# Shaping a nanobody against a phasin domain-containing protein

The target is a phasin domain-containing protein from Chlamydiota, possibly a single domain of it. The binding site spans helical surfaces and the loop at its N-terminus.

Target sequence: MEPVNPNQPPSYNQEFNQSVELFAKSFQGYQEAGFDAQKRQYEKVMNESLTIMKQAAGAMVNSHLQNLRNQLSDDLGKYMQHPDASTKAKIQEDINQLRNSSH

The binder is a 124-residue nanobody with three variable loops, CDR1 to CDR3.

Starting nanobody: QVQLQESGGGLVQAGGSLRLSCAASGRTLSGVARGWFRQAPGKEREFVAAVHIFFGSTYYADSVKGRFTISRDNAKNTVFLQMNSLKPEDTAVYYCAGTLGFNITTRAESYNYWGKGTQVTVSS

Computed backbone of the complex, before any changes:
């Protein structure tokens, strides 16, 4: 008879880190999507991951992560208006900064 | 933080039906996929079904395909598992789980949020 062993809920730092990876995967999916309907769904996931980052960084009272998340959010807006290599590169840099600044 | 609560378990005769619910609370975000796992006495926890909250795609374990249906009510942040044609082999504790991972997965370790479980017992 094995005990029930439910996972503990993630810490705010874990939620932040997982949402950065969720954003990165969704951004890749957005770029690769063949249909506008798929692009819209990937955009919804990206926006949700930004919301999780904001809430988690806020709960941690971590202004550095809040600022990096806000930079990513602003750069996503620019990419959506003008999707090109330059705007894409800024988003990739933002993702790398988030990865390096979190665990 | 997301908190998951299962309901709808109970005792049912073979051939019968049950509908499980999984409500998420604690904030508006519920993860990007929600699923069900089950664990029978003396067995490992196994994947049952999952749905992607944004894309609506579903996935089922072979053992339940055609008998179980997963659905969602995003307005209530609730996922349902309709279980028809129940067999004694379906007897288990059923757990709701949620993940921040993008892809639906059958690996329990990839799910971030878990409920406490609800017992389903199928007799006869």
């Amino acid at each position: 008879m094995e005990p029930v062993n439910p996972n503990q809920p993630p810490s705010y730092n874990q939620e932040f880190n997982q949402s950065v990876e969720l954003f990165a995967k969704s951004f890749q999916g957005y770029q690769e999507a063949g249909f506008d309907a798929q692009k819209r769904q990937y955009e919804k996931v990206m926006n949700e991951s930004l919301t999780i980052m904001k809430q988690a960084a806020g709960a941690m009272v971590n202004s550095h992560l809040q600022n990096l998340r806000n930079q990513l959010s602003d750069d996503l807006g620019k990419y959506m208006q003008h999707p090109d290599a330059s705007t894409k590169a800024k988003i990739q840099e933002d993702i790398n900064q988030l990865r390096n600044s979190s665990h | 933080q997301v908190q998951l609560q299962e309901s709808g378990g109970g005792l049912v005769q073979a051939g019968g039906s049950l509908r499980l619910s999984c409500a998420a609370s604690g904030r508006t975000l519920s993860g990007v996929a929600r699923g069900w796992f089950r664990q029978a006495p003396g067995k490992e926890r196994e994947f049952v079904a999952a749905v992607h909250i944004f894309f609506g795609s579903t996935y089922y374990a072979d053992s339940v395909k055609g008998r179980f249906t997963i659905s969602r009510d995003n307005a209530k942040n609730t996922v349902f598992l309709q279980m028809n044609s129940l067999k004694p082999e379906d007897t288990a504790v059923y757990y709701c789980a949620g993940t921040l991972g993008f892809n639906i997965t059958t690996r329990a370790e990839s799910y971030n949020y878990w409920g406490k479980g609800t017992q389903v017992t199928v007799s006869s």

Numbering runs sequentially along each chain rather than following an antibody scheme. All mutations are in the nanobody, and each mutant is built on and compared with the baseline, the best design so far. The structures are predictions, and every effect comes from comparing modelled interfaces, not from measurement.

## 1. What does p.Phe54Met + p.Tyr113Asn do?

This mutant ranks far lower. In the baseline, Phe54 in CDR2 lies against the target's Lys44, Val45 and Glu48, while Tyr113 in CDR3 touches the target's Pro10 and Glu15 and hydrogen-bonds to the latter. Flexible methionine and short asparagine each remove a flat ring. The mutant cannot be placed reliably, and either loss could be responsible.

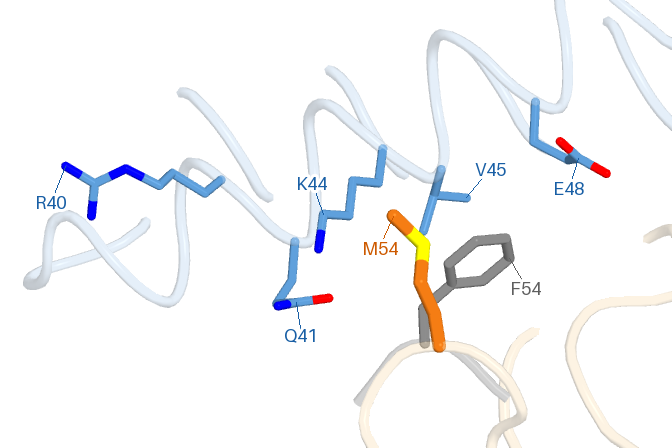
p.Phe54Met overlaid on the baseline pose, with the old side chain gray, the new one orange and target residues, including Lys44, Val45 and Glu48, blue. Throughout, dashed lines are the polar contacts of just the one model drawn; a bond that most other predictions lack is treated as absent in the text.

## 2. How does p.Leu100His + p.Tyr111Leu fare?

It is a much poorer predicted binder, with no dependable pose. Both positions are in CDR3, where Leu100 rests against the target's Glu15 and Gln18 and Tyr111 makes no lasting contact. Polar histidine may fit worse than leucine, or Tyr111 may support the loop's shape.

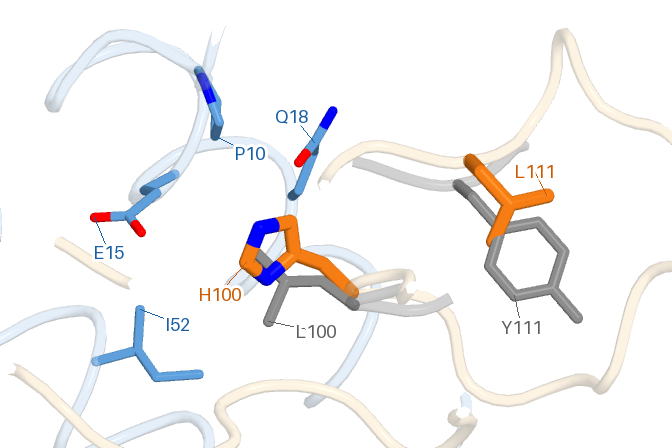
p.Leu100His + p.Tyr111Leu overlaid on the baseline pose, near target Glu15 and Gln18.

## 3. What happens with p.Tyr113His?

This mutation alone ranks far lower and leaves the pose uncertain. Histidine has a ring and can form hydrogen bonds, but it is smaller than tyrosine. It may be unable to cover the target's Pro10 while also reaching Glu15.

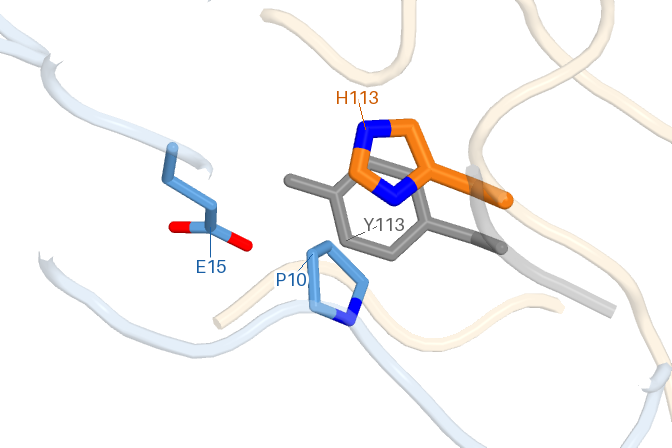
p.Tyr113His beside target Pro10 and Glu15.

## 4. What comes of p.Arg27Lys + p.Phe102Tyr?

The pair ranks far below the baseline. Arg27 in CDR1 forms a salt bridge with the target's Glu15 and a hydrogen bond with its Gln55. Phe102 in CDR3 sits among the target's Leu22, Lys25, Tyr42 and Val45. Lysine keeps the charge but has fewer hydrogen-bonding options, and tyrosine brings a hydroxyl to a largely nonpolar patch. Either might matter, but the mutant's placement is too doubtful to tell.

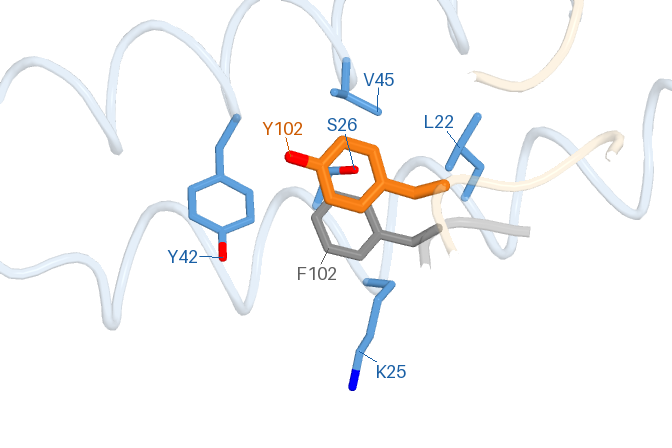
p.Phe102Tyr overlaid on the baseline pose, among target Leu22, Lys25, Tyr42 and Val45.

## 5. What is the effect of p.Phe54Tyr?

The mutant ranks about level with the baseline, which stays in place. Tyr54 still lies against the target's Lys44 and Val45, though the contact with Glu48 drops out. This position apparently has room for a hydroxyl but gains little from it.

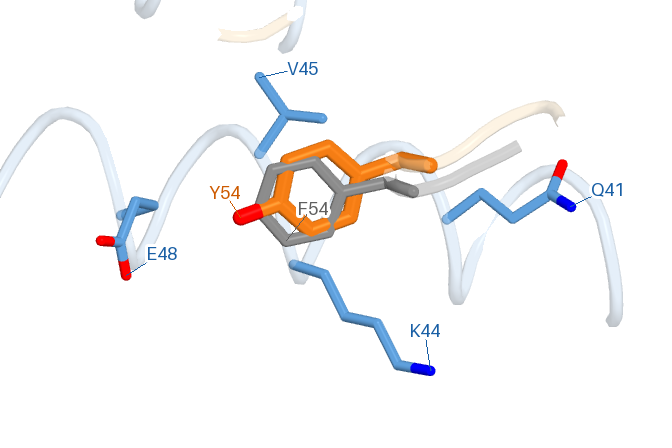
p.Phe54Tyr beside target Lys44, Val45 and Glu48.

## 6. Where does p.Val32Ile + p.Phe55Tyr rank?

It ranks much lower, and no trustworthy pose emerges. Val32 in CDR1 touches the target's Leu22, and Phe55 in CDR2 meets its Gln41 and Tyr42. Each mutation adds a little bulk, so one or both spots may already be snug.

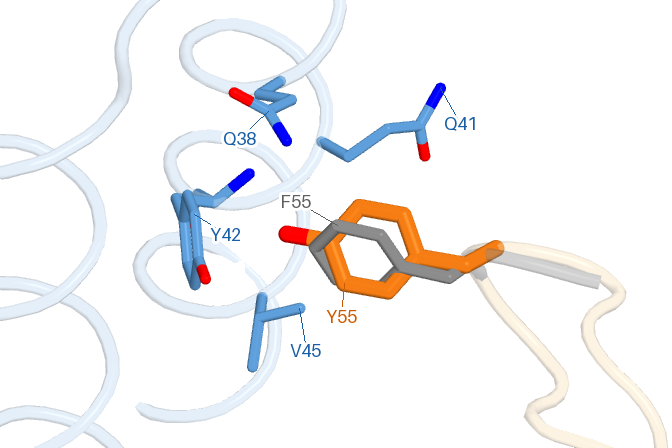
p.Phe55Tyr overlaid on the baseline pose, near target Gln41 and Tyr42.

## 7. How does p.Leu29Arg + p.Tyr113Ile compare?

This is a far poorer predicted binder. Leu29 in CDR1 leans on the target's Glu48, where arginine could in principle form a salt bridge, but the pose is too uncertain to show one. Isoleucine at 113 lacks both the ring that met the target's Pro10 and the means to hydrogen-bond to its Glu15, which could be enough to explain the drop.

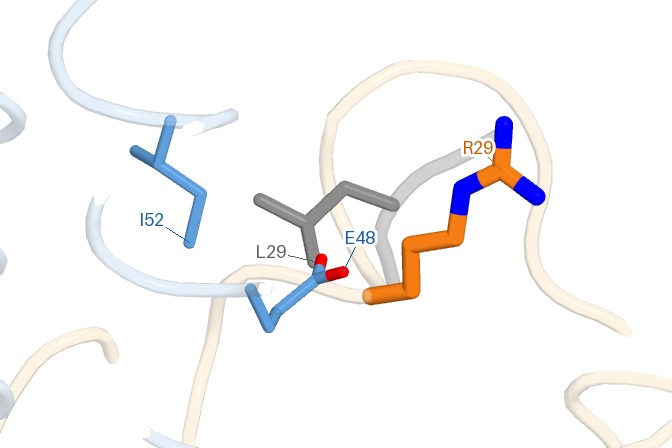
p.Leu29Arg near target Glu48 and Ile52.

## 8. What does p.Leu29Asn + p.Phe102Tyr do?

It ranks lower, without a reliable placement. Asparagine removes nonpolar surface beside the target's Glu48, and tyrosine again brings a hydroxyl toward its Leu22 and Val45. Both mutants carrying Tyr102 rank lower, which casts suspicion on that hydroxyl, although neither isolates it.

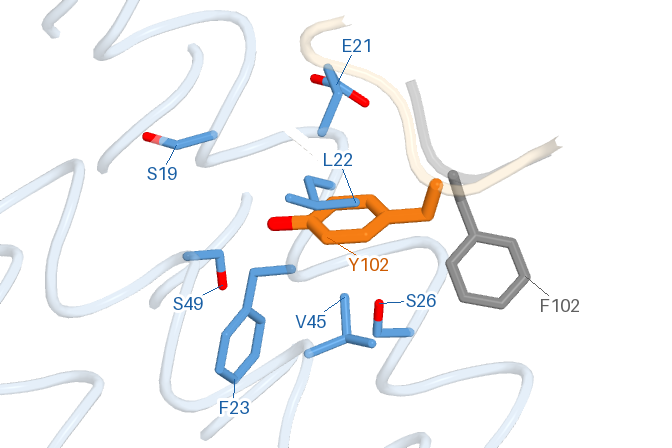
p.Phe102Tyr overlaid on the baseline pose, near target Leu22, Ser26 and Val45.

## 9. What happens with p.Leu100Ser + p.Asn112Asp?

The mutant ranks far lower, and its pose is unresolved. Serine offers little of the surface that Leu100 sets against the target's Glu15 and Gln18. Asn112 in CDR3 hydrogen-bonds to that same Gln18, and aspartate introduces a negative charge not far from Glu15. Lost packing and repulsion are both plausible causes.

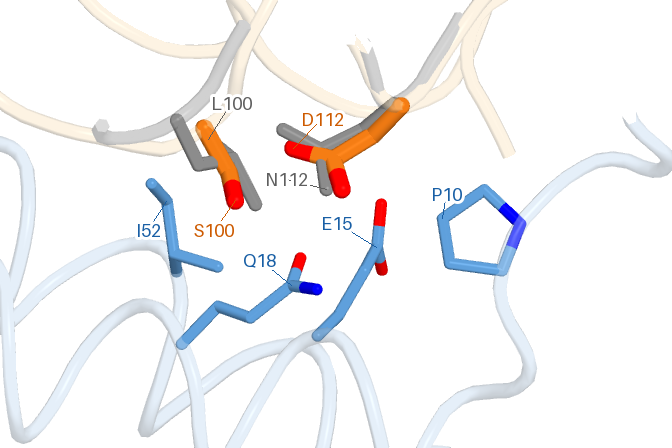
p.Leu100Ser + p.Asn112Asp overlaid on the baseline pose, near target Pro10, Glu15 and Gln18.

## 10. How does p.Tyr113Glu fare?

Glutamate here makes a much poorer predicted binder, with no credible pose. It removes the ring from the target's Pro10 and probably repels the target's Glu15, tyrosine's hydrogen-bond partner.

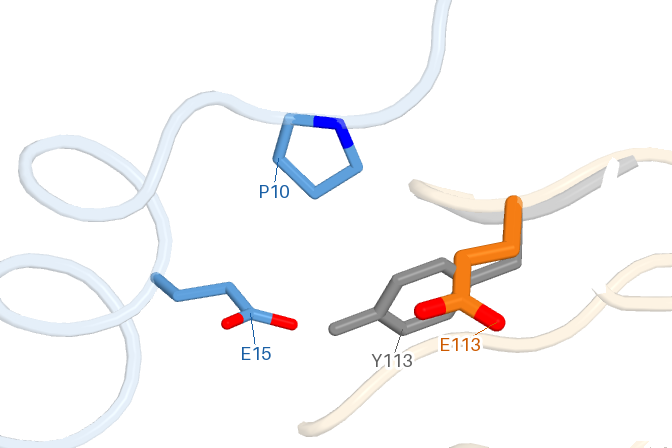
p.Tyr113Glu overlaid on the baseline pose, beside target Pro10 and Glu15.

## 11. What comes of p.Leu100Tyr + p.Gly101Leu?

These neighbouring CDR3 mutations rank lower together. Tyrosine may crowd the space beside the target's Glu15 and Gln18. Gly101 has no persistent target contact, but replacing it restricts the backbone. With the pose in doubt, neither explanation can be checked.

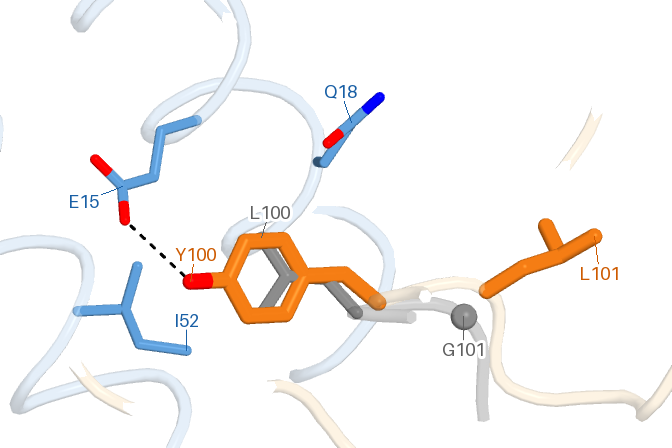
p.Leu100Tyr + p.Gly101Leu near target Glu15, Gln18 and Ile52.

## 12. What is the effect of p.Asn112Leu?

It ranks higher and becomes the new baseline. Position 112 gives up its hydrogen bond to the target's Gln18 and instead nestles against Gln18 and Pro10. Covering the proline ring with a nonpolar side chain seems to be worth more than that bond. Elsewhere, the backbone of the nanobody's Phe54 gains a hydrogen bond to the target's Gln41, and Leu100 trades contact with the target's Glu15 for Ile52.

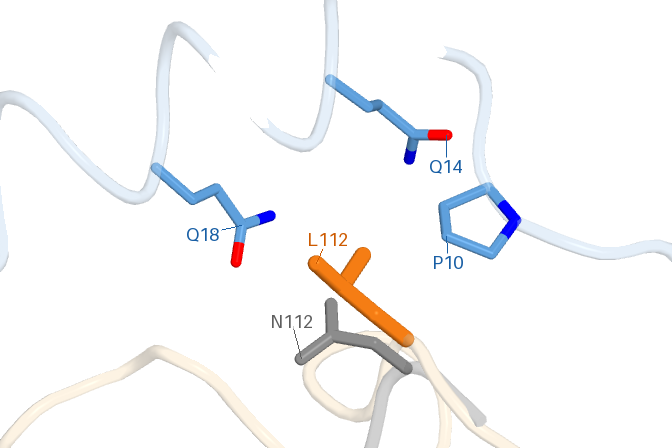
p.Asn112Leu beside target Pro10, Gln14 and Gln18.

## 13. Where does p.Gly101Arg + p.Ala108Glu rank?

The pair ranks higher, and both CDR3 mutations are carried forward. Gly101 only grazed the target's Gln18, and neither Arg101 nor Glu108 holds a steady target contact, so the effect may be indirect.

The nanobody's Leu29 gains a backbone hydrogen bond to the target's Glu48, Phe102 firms up against the target's Val45, and Leu112 reaches the target's Gln14. Meanwhile, Arg27 lets go of the target's Glu15 and Gln55, and Leu100 leaves the target's Ile52. These shifts do not clearly explain the gain or assign it to either mutation.

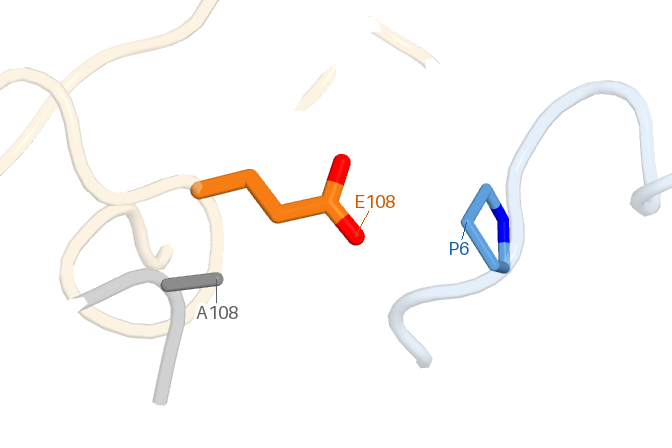
p.Ala108Glu shown with target Pro6.

## 14. How does p.Phe54Tyr + p.Phe102Leu compare?

It is a better predicted binder and takes over as the baseline. Tyr54 keeps the contacts with the target's Lys44, Val45 and Glu48, and the backbone hydrogen bond to Gln41. The smaller Leu102 retains the target's Leu22 and Lys25 but no longer reaches Tyr42 or Val45. The nanobody's Leu29 also loses its backbone hydrogen bond.

Contacts alone do not explain this improvement. Tyr54 was neutral earlier, hinting that leucine fits position 102 more comfortably, but that comparison used a different baseline.

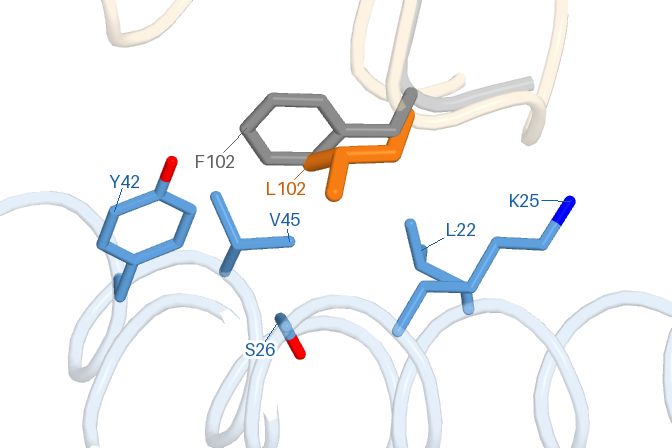
p.Phe102Leu among target Leu22, Lys25, Tyr42 and Val45.

## 15. What does p.Leu29Arg + p.Tyr113Trp do?

The ranking is essentially unchanged, and neither mutation is kept. Arg29 loses leucine's contact with the target's Glu48 and finds no stable partner. Trp113 reproduces tyrosine's contacts with the target's Pro10 and Glu15, including the hydrogen bond, suggesting that another large ring with a donor can serve here. The nanobody's framework residue Gln1 stops resting on that Pro10 and loses its hydrogen bond to Glu15.

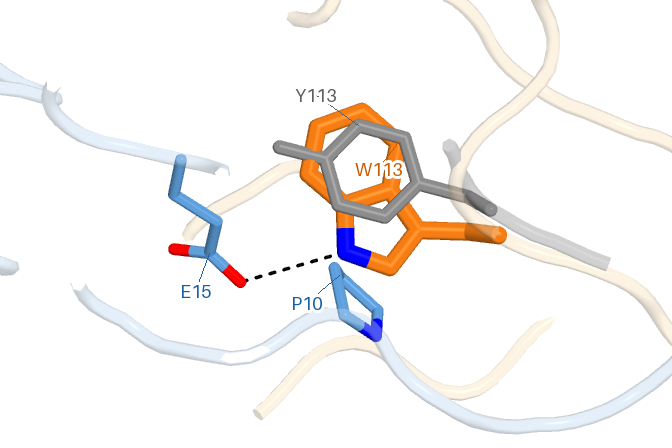
p.Tyr113Trp beside target Pro10 and Glu15.

## 16. What happens with p.Leu112Tyr?

This mutant ranks far lower. Tyr112 keeps the target's Pro10 and Gln18 and also touches Gln14. The nanobody's Arg27 even recovers its links to the target's Glu15 and Gln55, though Gln1 no longer rests on the target's Pro10. The contacts give no clear reason for so large a fall, but the ring may be too bulky for a space that suits leucine.

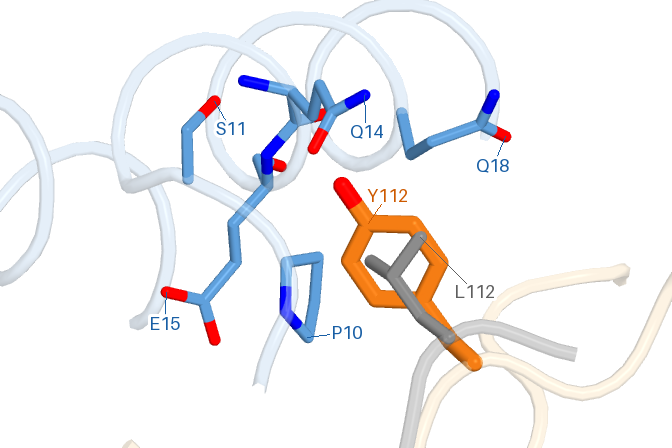
p.Leu112Tyr among target Pro10, Gln14 and Gln18.

## 17. How does p.Leu102Phe + p.Asn103Tyr fare?

It is a poorer predicted binder, so the baseline stands. Phe102 keeps the target's Leu22 and Lys25 and regains Tyr42. Position 103 in CDR3, previously without a steady contact, now lays a tyrosine against that Lys25. The added contacts bring no benefit. A preference for leucine at 102 would fit, although Tyr103 could also be the cause.

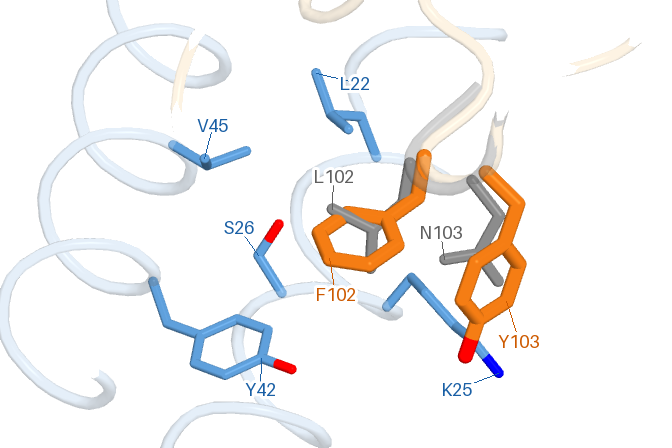
p.Leu102Phe + p.Asn103Tyr near target Leu22, Lys25 and Tyr42.

## What does this target want from a binder?

The best design is mutant 14, which carries p.Phe54Tyr + p.Gly101Arg + p.Phe102Leu + p.Ala108Glu + p.Asn112Leu. It ranks far higher than the start, with a confidently predicted interface.

Final nanobody: QVQLQESGGGLVQAGGSLRLSCAASGRTLSGVARGWFRQAPGKEREFVAAVHIYFGSTYYADSVKGRFTISRDNAKNTVFLQMNSLKPEDTAVYYCAGTLRLNITTREESYLYWGKGTQVTVSS

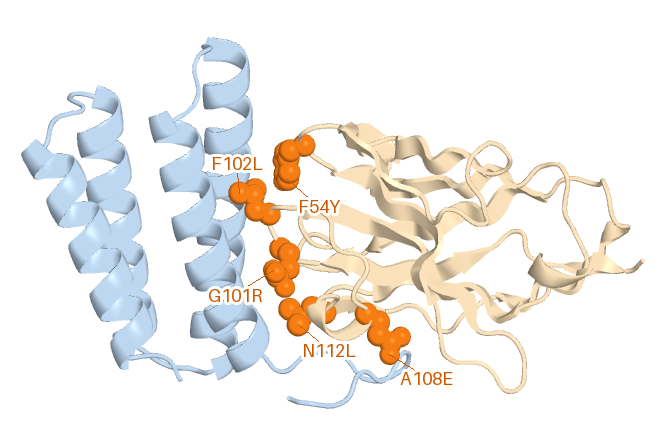
The final complex, with the target pale blue, the nanobody pale orange and side chains that differ from the start as orange spheres.

The predictions favor a large, hydrogen-bond-donating ring at nanobody position 113, against the target's Pro10 and Glu15. Tyrosine serves, and tryptophan appears tolerated. Next door, they favor leucine at 112, against the target's Pro10 and Gln18. The framework residues Gln1 and Trp114 also engage the target's N-terminal region.

Along the helices, phenylalanine or tyrosine at 54 suits the target's Lys44, Val45 and Glu48. The favored design also places Phe55 by the target's Gln41 and Tyr42, Val32 and Leu102 by its Leu22, and Leu100 by its Gln18, though these preferences rest on paired mutations. Arg101 and Glu108 are favored together for reasons that remain unclear, and the salt bridge from Arg27 appears dispensable.

The predictions argue against histidine or glutamate at 113, tyrosine at 112 and, less certainly, tyrosine at 102 or replacing Leu100. Overall, they favor well-fitted nonpolar and aromatic side chains over added bulk that merely touches more of the target.